Designing a minibinder for a lipocalin-like protein

The target is a lipocalin-like domain-containing protein from Flavobacteriales: MRNNFILILLSTLLLSCGNDDSSNPNNTVNLVGQWKITQRTIDGNENPLGECEPFSTYTYIENGTYSELHYTADANTECLDNPSIEFNGTWQKNSETSYSFTNSNDETSEFLIEFNSNNSFTKTFSTLSNPNDPIIQTITEKFIRIE

The starting binder has 67 residues: MFRIRMTAEELKELIEFAKEEGLDEAAEMLKKIVEDENDPDSFDLNVPAPEAFWFIQLFDKFFERKK

In silico complex, binder last:
Amino acid sequence: MRNNFILILLSTLLLSCGNDDSSNPNNTVNLVGQWKITQRTIDGNENPLGECEPFSTYTYIENGTYSELHYTADANTECLDNPSIEFNGTWQKNSETSYSFTNSNDETSEFLIEFNSNNSFTKTFSTLSNPNDPIIQTITEKFIRIE
Amino acid sequence: MFRIRMTAEELKELIEFAKEEGLDEAAEMLKKIVEDENDPDSFDLNVPAPEAFWFIQLFDKFFERKK
Repeated sequence: MRNNFILILLSTLLLSCGNDDSSNPNNTVNLVGQWKITQRTIDGNENPLGECEPFSTYTYIENGTYSELHYTADANTECLDNPSIEFNGTWQKNSETSYSFTNSNDETSEFLIEFNSNNSFTKTFSTLSNPNDPIIQTITEKFIRIE
Repeated sequence: MFRIRMTAEELKELIEFAKEEGLDEAAEMLKKIVEDENDPDSFDLNVPAPEAFWFIQLFDKFFERKK
């Protein structure tokens, strides 16, 4: 008389239990940490890194802060121990591949970030580019985790 | 924020280099931050993150030229 209704409720509970835990892929990718650039393309063409650019660091902190440290050569063409350029801002994850970066003037930009592994990702963005000739370029940069 | 570690004299040279490269808008932005700094060791430029790419590229070219 009520047996079918009870079985339906029991089936619903089993579906709820079974659906939650077994389908979660072990995806451990995380932007938090320090990274260095290894490759750049501009509109799909390989673009050489600057001489000291391999020393630059890109840091994403759990609290949403972001920084870049860039290095230049001195007069003797040795890369300096101290950074010549520091860029600071905030970051936010929007989706699996969409991330926002905000400067101190509340200007927000979106970047495409695609992980190759937990230790490597590709960042893609468009720039309005040259300030005198606003040609839009697509920049793709590849990063590896430091340590 | 975009912080540049160079002397005011180097920054003035960078501004001239940007003009030589035909980057008058970049040169103008840099000129706005060079004022009033006796013996400064850094300057702050506030640009959106994609525009920081231009300045980093300009910076690399400038220092490679000075070698």

The binder's first strand pairs with the target strand running from Ser84 to Asn88. Its third helix lies across a largely hydrophobic surface that includes target Phe87, Phe101, Phe111 and Phe125, while the start of its second helix meets the target loop around Pro131. Every statement about binding here is drawn from predicted structures, with nothing measured. Each design is compared with its parent, the best design so far.

Q: What happens with F2M, N46D and A49P? Binder Phe2 rests on target Ile85 and Phe87, Asn46 hydrogen-bonds to target Asn103 and Ser104, and Ala49 sits among target Phe87, Phe101 and Phe111.

A: Predicted affinity rises, and this design becomes the parent. Met2 keeps the same partners, Asp46 loses those hydrogen bonds, and Pro49 adds target Ser109. Proline may steady the start of the helix while offering the aromatic rings more nonpolar surface, though its effect is not isolated.

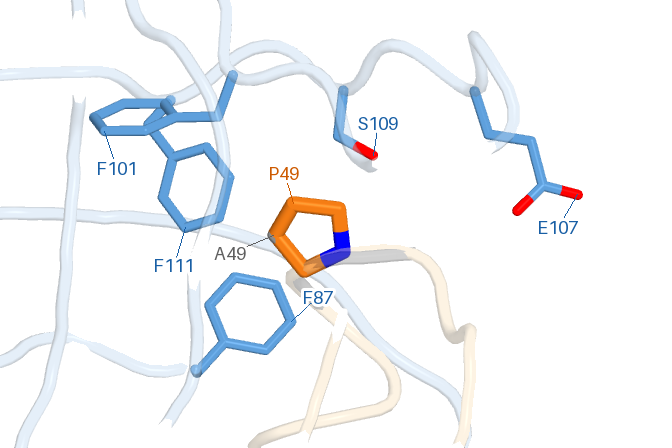
A49P beside target Phe87, Phe101 and Phe111, with the old side chain gray, the new one orange and target residues blue. The close-ups each come from a single predicted structure, whose polar contacts are dashed; the discussion ignores those that don't recur across predictions.

Q: How about M2E, E25Y, D46E and P48E? Binder Met2 touches target Ile85 and Phe87, while Glu25, Asp46 and Pro48 touch target Pro131, Asn105 and Glu107, respectively.

A: The modelled interface deteriorates sharply, and the binder can no longer be placed reliably. Burying a charge at position 2 or bringing an acid near target Glu107 could be responsible, but there are no dependable contacts to check.

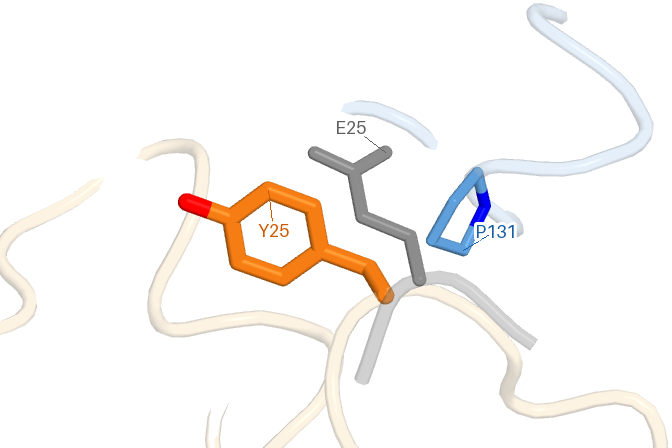
E25Y near target Pro131, with the variant laid onto the parent's pose.

Q: What follows from D46P, V47F and P50A? Binder Asp46 contacts target Asn105, the Val47 backbone bonds to target Asn103, and Pro50 lies against target Ser109 and Phe111.

A: Predicted affinity holds about level, so the parent stays. Pro46 only grazes the target, Phe47 keeps the backbone bond, and Ala50 trades its packing for a backbone bond to target Ser109. Gains and losses may cancel.

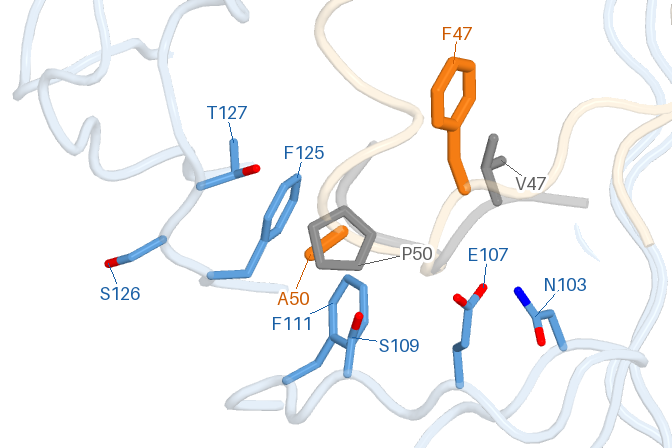
P50A and V47F with target Asn103, Ser109, Phe111 and Thr127.

Q: And R5K with L23N? Binder Arg5 pairs with the backbone of target Ser84 and forms a salt bridge with target Glu86; Leu23 touches target Asn130.

A: Little changes in predicted binding, and neither mutation is kept. Lys5 preserves the pairing without the salt bridge, and Asn23 merely brushes target Pro131. The bridge appears dispensable.

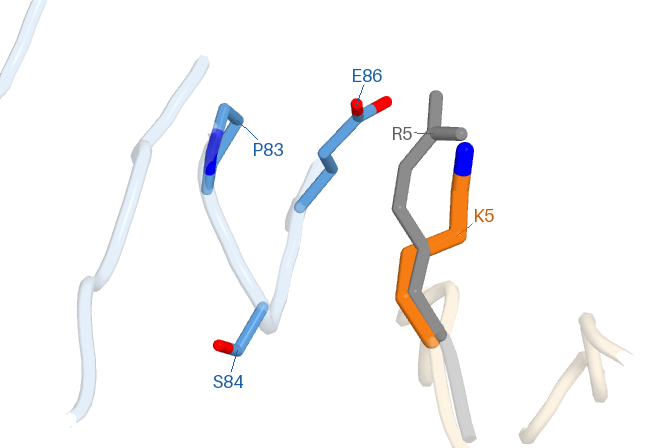
R5K beside target Pro83, Ser84 and Glu86.

Q: What do E25A and D46Y do, where binder Glu25 meets target Pro131 and Asp46 meets target Asn105?

A: The pair is predicted to impair binding and is dropped. Ala25 still touches Pro131 and adds a backbone bond to target Asn132, while Tyr46 makes little contact. Proline at 46 also gives up contact without an evident cost, so the contacts leave this loss unexplained.

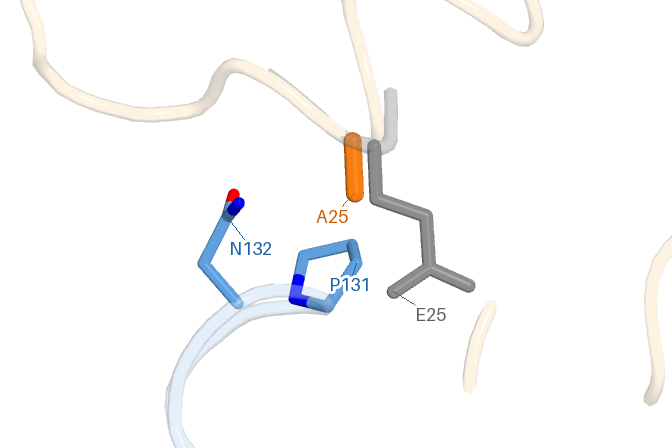
E25A beside target Pro131 and Asn132.

Q: Where do R3L and E51R lead? Binder Arg3 pairs with the backbone of target Glu86, and the binder's Glu51 hardly reaches target Thr127.

A: The modelled interface is about as good as before, and the parent stands. Leu3 keeps the pairing and also leans on Glu86; Arg51 remains peripheral. Strand pairing uses main-chain atoms, which probably explains the tolerance.

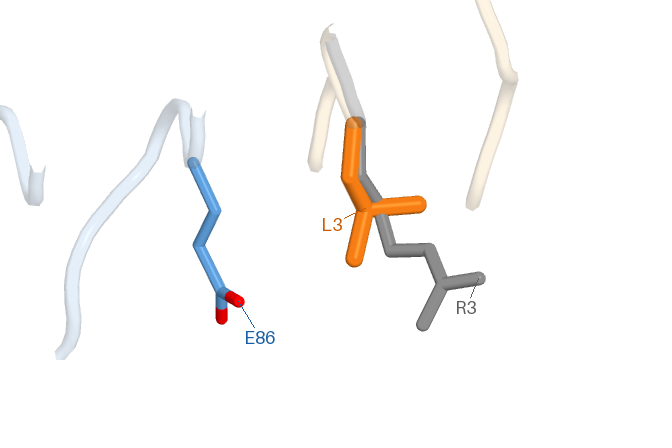
R3L beside target Glu86.

Q: What of F53L and I56V in the third helix? Binder Phe53 lies against target Arg40, Phe125 and Ile139, and Ile56 against target His70.

A: The modelled interface improves, and both mutations carry forward. Leu53 retains Arg40 and Ile139 but leaves Phe125, while Val56 reaches target Glu53 and Phe87 as well as His70. Smaller hydrophobic side chains may let the helix settle more comfortably, though either mutation could account for the gain.

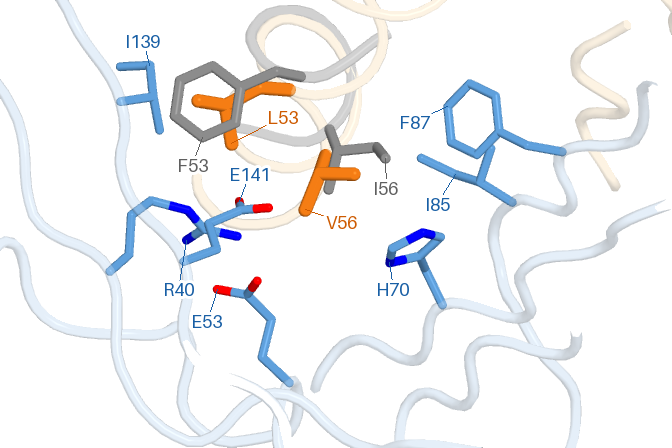
F53L and I56V among target Arg40, His70, Phe87 and Ile139.

Q: How does a design with L23V, P48A and L53K fare? Binder Leu23 touches target Asn130 and Pro131, Pro48 skims target Asn103 and Glu107, and Leu53 contacts target Arg40 and Ile139.

A: Predicted affinity falls steeply, so the parent remains. Val23 keeps Pro131, and Ala48 stays marginal. Lys53 gains a salt bridge to target Glu141 and a hydrogen bond to target Tyr58, but sits close to the positive Arg40. Repulsion and the cost of stripping water from lysine plausibly outweigh the new bonds.

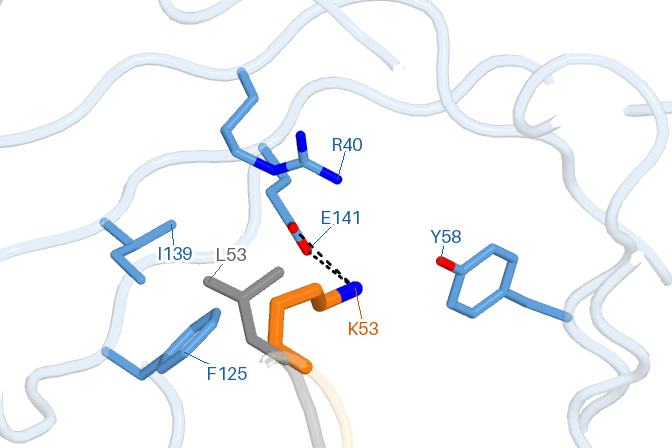
L53K among target Arg40, Tyr58, Phe125 and Glu141.

Q: What comes of P50K and K67R? Binder Pro50 rests on target Ser109, Phe111 and Phe125, and the terminal Lys67 on target Ala75.

A: Predicted binding is much the same, and the design is set aside. Lys50 loses the aromatic contacts but bonds through its backbone to target Ser109 and Thr127; Arg67 forms a salt bridge with target Glu51. Unlike proline, lysine has a backbone NH to donate, which may offset the lost packing.

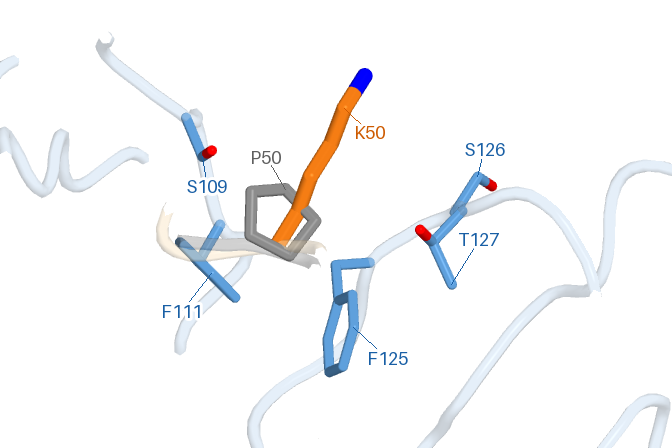
P50K near target Ser109, Phe111, Phe125 and Thr127.

Q: What about M2H, E25V, V56A and K66L? Binder Met2 contacts target Ile85 and Phe87, Glu25 meets target Pro131, Val56 touches target Glu53, His70 and Phe87, and Lys66 grazes target Ala75.

A: Together they are predicted to impair binding severely, leaving no trustworthy placement. Weaker hydrophobic cover of Phe87 from positions 2 and 56 is a possible cause, but the mutations cannot be separated.

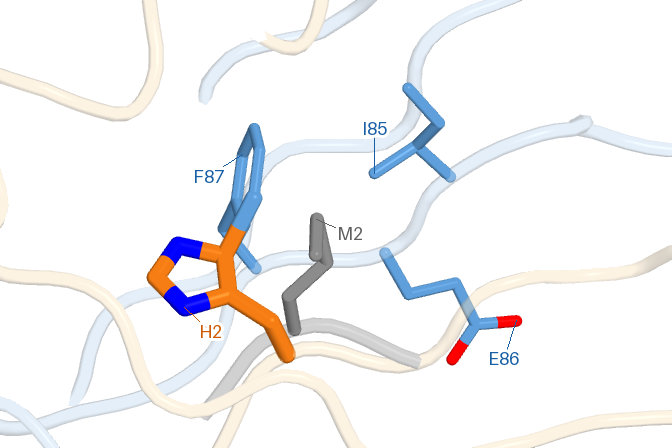
M2H beside target Ile85, Glu86 and Phe87.

Q: How do R5N and F59V play out? Binder Arg5 engages target Ser84 and Glu86, and Phe59 lies on target Ile85.

A: Predicted affinity scarcely moves, and the parent is retained. Asn5 keeps the strand pairing and hydrogen-bonds to target Glu86 and the Pro83 backbone, perhaps replacing the salt bridge. Val59 still reaches Ile85, so a ring seems unnecessary.

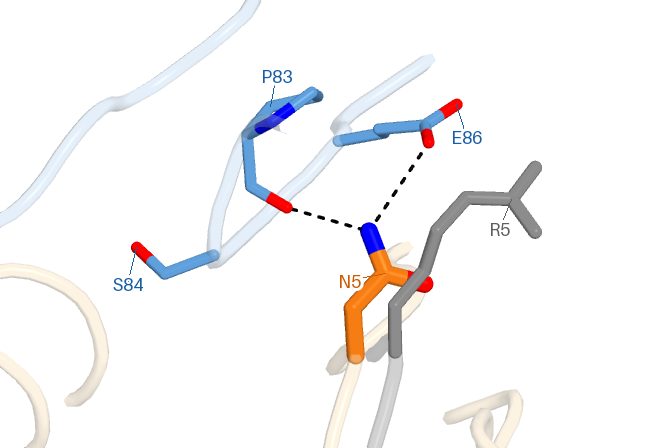
R5N with target Pro83, Ser84 and Glu86.

Q: What happens with E25I, K31E, P50K and F63R? Binder Glu25 touches target Pro131, Lys31 has no steady partner, Pro50 contacts target Ser109, Phe111 and Phe125, and Phe63 meets target Thr72.

A: This combination is predicted to improve binding and becomes the parent. Ile25 and Arg63 keep their predecessors' partners, Glu31 stays off the interface, and Lys50 touches Ser109 and bonds to it through the backbone. Isoleucine may suit the nonpolar ring of Pro131 better than glutamate does, but the contacts single out no cause.

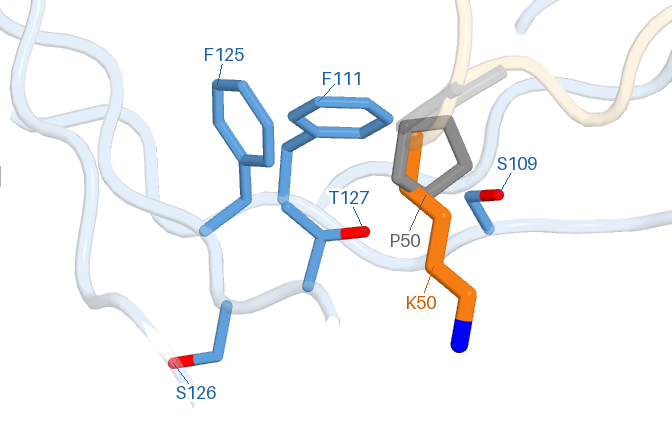
P50K beside target Ser109, Phe111 and Phe125.

Q: And R5F, F59L and K66P? Binder Arg5 engages target Ser84 and Glu86, Phe59 now touches target Thr72, Ser84 and Ile85, and Lys66 skims target Ala75.

A: The modelled interface is neither clearly better nor worse, so none is kept. Phe5 stays paired and spreads along target Pro83 to Glu86, Leu59 keeps the same neighbours, and Pro66 has no steady contact. Packing at position 5 may substitute for the salt bridge.

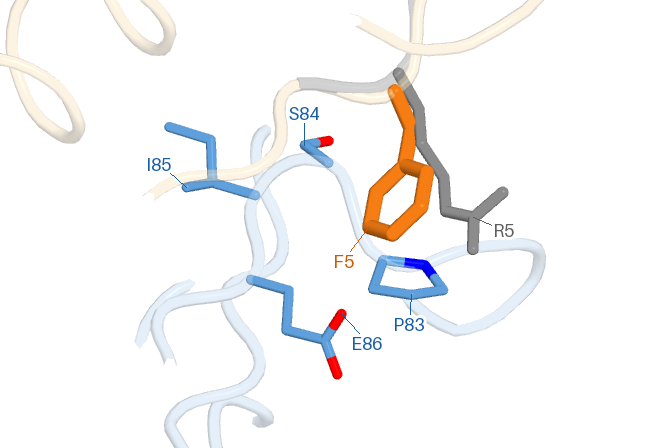
R5F along target Pro83, Ser84, Ile85 and Glu86.

Q: What do A26M and K67R bring? Binder Ala26 has no lasting contact, and Lys67 only brushes target Asp74 and Ala75.

A: With these, predicted affinity rises, giving a new parent. Met26 reaches target Pro131, and binder Leu23, Ile25 and Trp54 gain contacts on the same loop. Arg67 bridges to target Glu51 and rests on target Ala73 and Ala75. K67R brings no gain in its earlier pairing with P50K, which hints that the fuller loop packing matters.

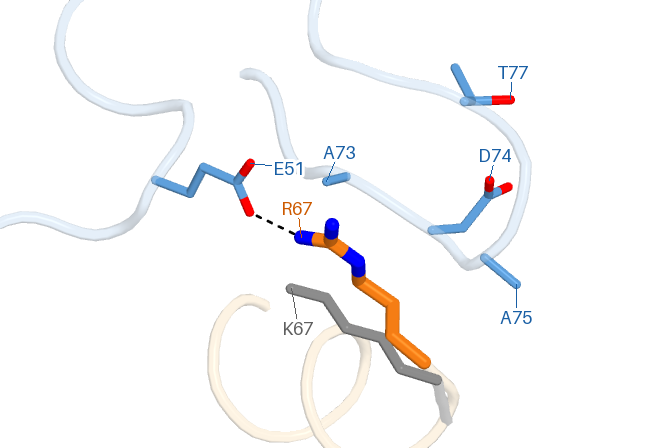
K67R near target Glu51, Ala73 and Ala75.

Q: Where do I25S, P49N and V56I lead? Binder Ile25 touches target Pro131 and Asn132, Pro49 sits against target Phe101, Thr102, Ser109 and Phe111, and Val56 against target His70 and Phe87.

A: The modelled interface deteriorates badly, and the parent stays. Ser25 and binder Met26 lose hold of the loop, and Ile56 exchanges Phe87 for target Ile85. Asn49 hydrogen-bonds to target Asn103, Glu107 and Ser109 but leaves Phe111. The polar bonds apparently cannot repay the lost hydrophobic packing.

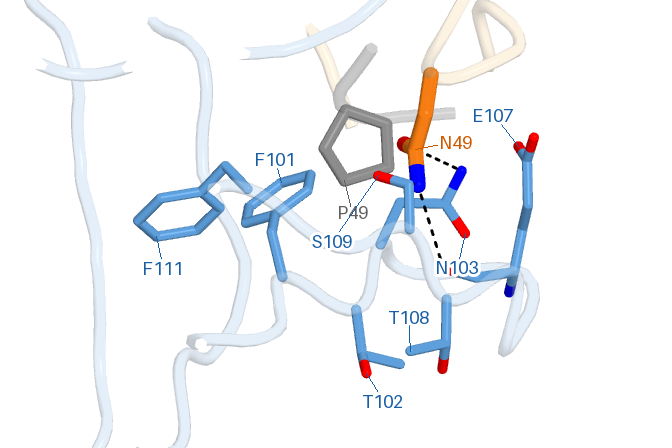
P49N among target Phe101, Asn103, Glu107, Ser109 and Phe111.

Q: What of M1N, D24S and A52L? Binder Met1 pairs with target Asn88, Asp24 grazes target Asn132, and Ala52 touches target Phe87.

A: No real shift in affinity is predicted, leaving the parent in place. Asn1 stays paired and Ser24 hydrogen-bonds to Asn132. Leu52 keeps Phe87 while binder Val56 loses it, so the added bulk may simply redistribute packing.

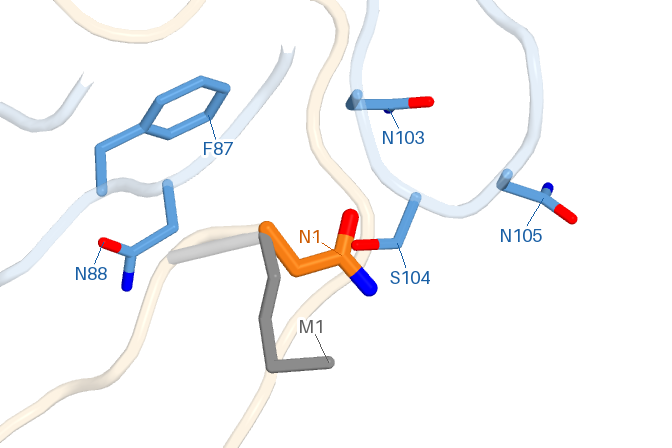
M1N near target Asn88 and Ser104.

Q: How about M1S, R3L and F55V? Binder Met1 and Arg3 pair with target Asn88 and Glu86, while Phe55 hardly touches target Ile85.

A: Predicted affinity falls, and the design is dropped. The strand pairing survives and Val55 remains marginal, but binder Val56 loses target Phe87 and Arg63 loses target Thr72. The previous design tolerates those same losses, so they are an incomplete explanation. Phe55 might support the binder's own fold.

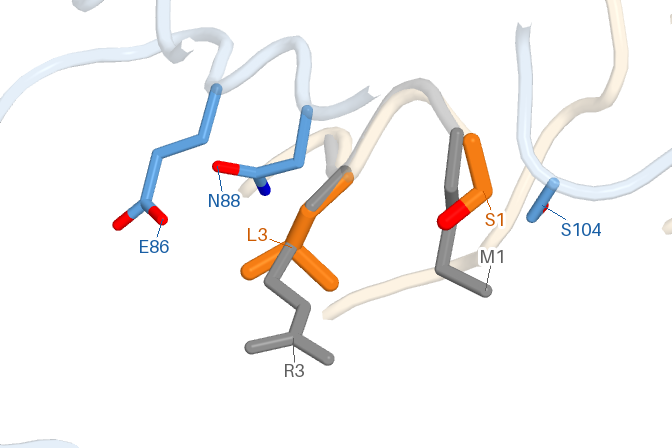
M1S and R3L with target Glu86, Asn88 and Ser104.

Q: What if M1S comes with F59V, where binder Met1 pairs with target Asn88 and Phe59 touches target Ile85?

A: Predicted binding is essentially unchanged, as is the choice of parent. Ser1 and Val59 preserve those contacts. Since M1S and R3L each appear in a neutral design, F55V becomes the likeliest source of the preceding loss.

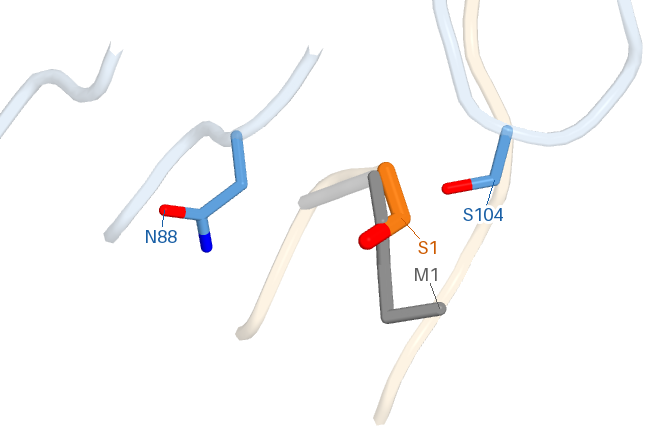
M1S beside target Asn88 and Ser104.

Q: What do R5N and F59V do on the current parent, where binder Arg5 pairs with target Ser84 and Phe59 rests on target Ile85?

A: Again predicted affinity stays about level, and neither is adopted. Asn5 adds hydrogen bonds to target Pro83 and Glu86, and Val59 keeps Ile85. Both positions seem permissive in either background.

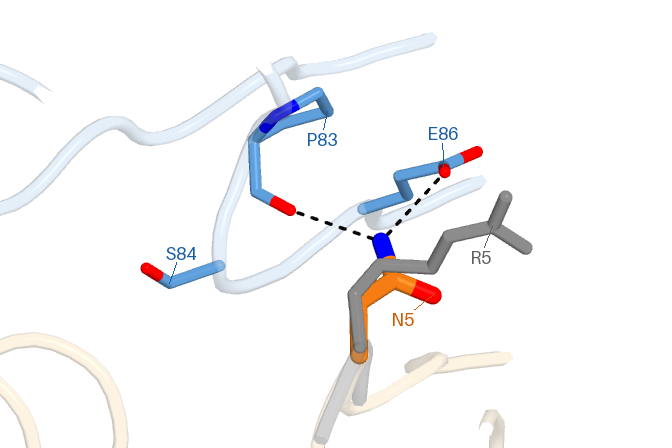
R5N alongside target Pro83, Ser84 and Glu86.

The best design carries F2M, E25I, A26M, K31E, N46D, A49P, P50K, F53L, I56V, F63R and K67R. Its interface is confidently modelled, and it is predicted to bind far better than the start.

Its sequence is: MMRIRMTAEELKELIEFAKEEGLDIMAEMLEKIVEDENDPDSFDLDVPPKEALWFVQLFDKFRERKR

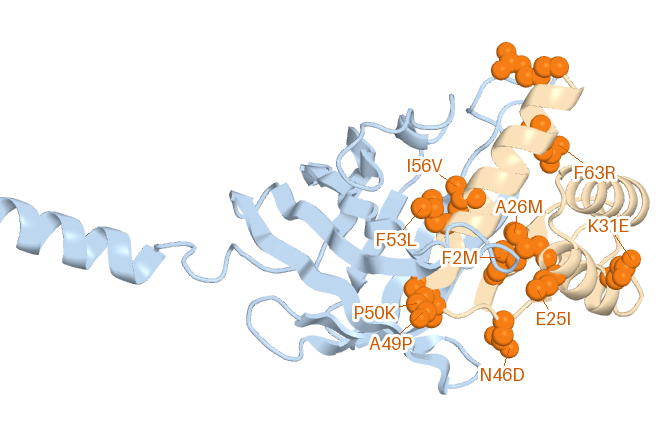
The final complex, with the target pale blue, the binder pale orange and side chains that differ from the start as orange spheres.

The predictions favor a binder whose positions 1, 3 and 5 pair through the backbone with target Asn88, Glu86 and Ser84. Those side chains can vary, while position 2, facing target Phe87, appears best kept hydrophobic. Along the third helix they favor proline at 49 against target Phe101 and Phe111, leucine at 53 by target Arg40 and Ile139, and valine at 56 by target His70 and Phe87. Position 59 accepts several nonpolar sizes.

Around target Pro131, the favored design gathers hydrophobic Ile25, Met26 and Trp54, and at its far end Arg67 meets target Glu51. The predictions argue against a positive charge at binder position 53, charged or polar replacements at 2 and 49, and shrinking Phe55 or Val56. Each of these preferences is inferred from mutations made in combination.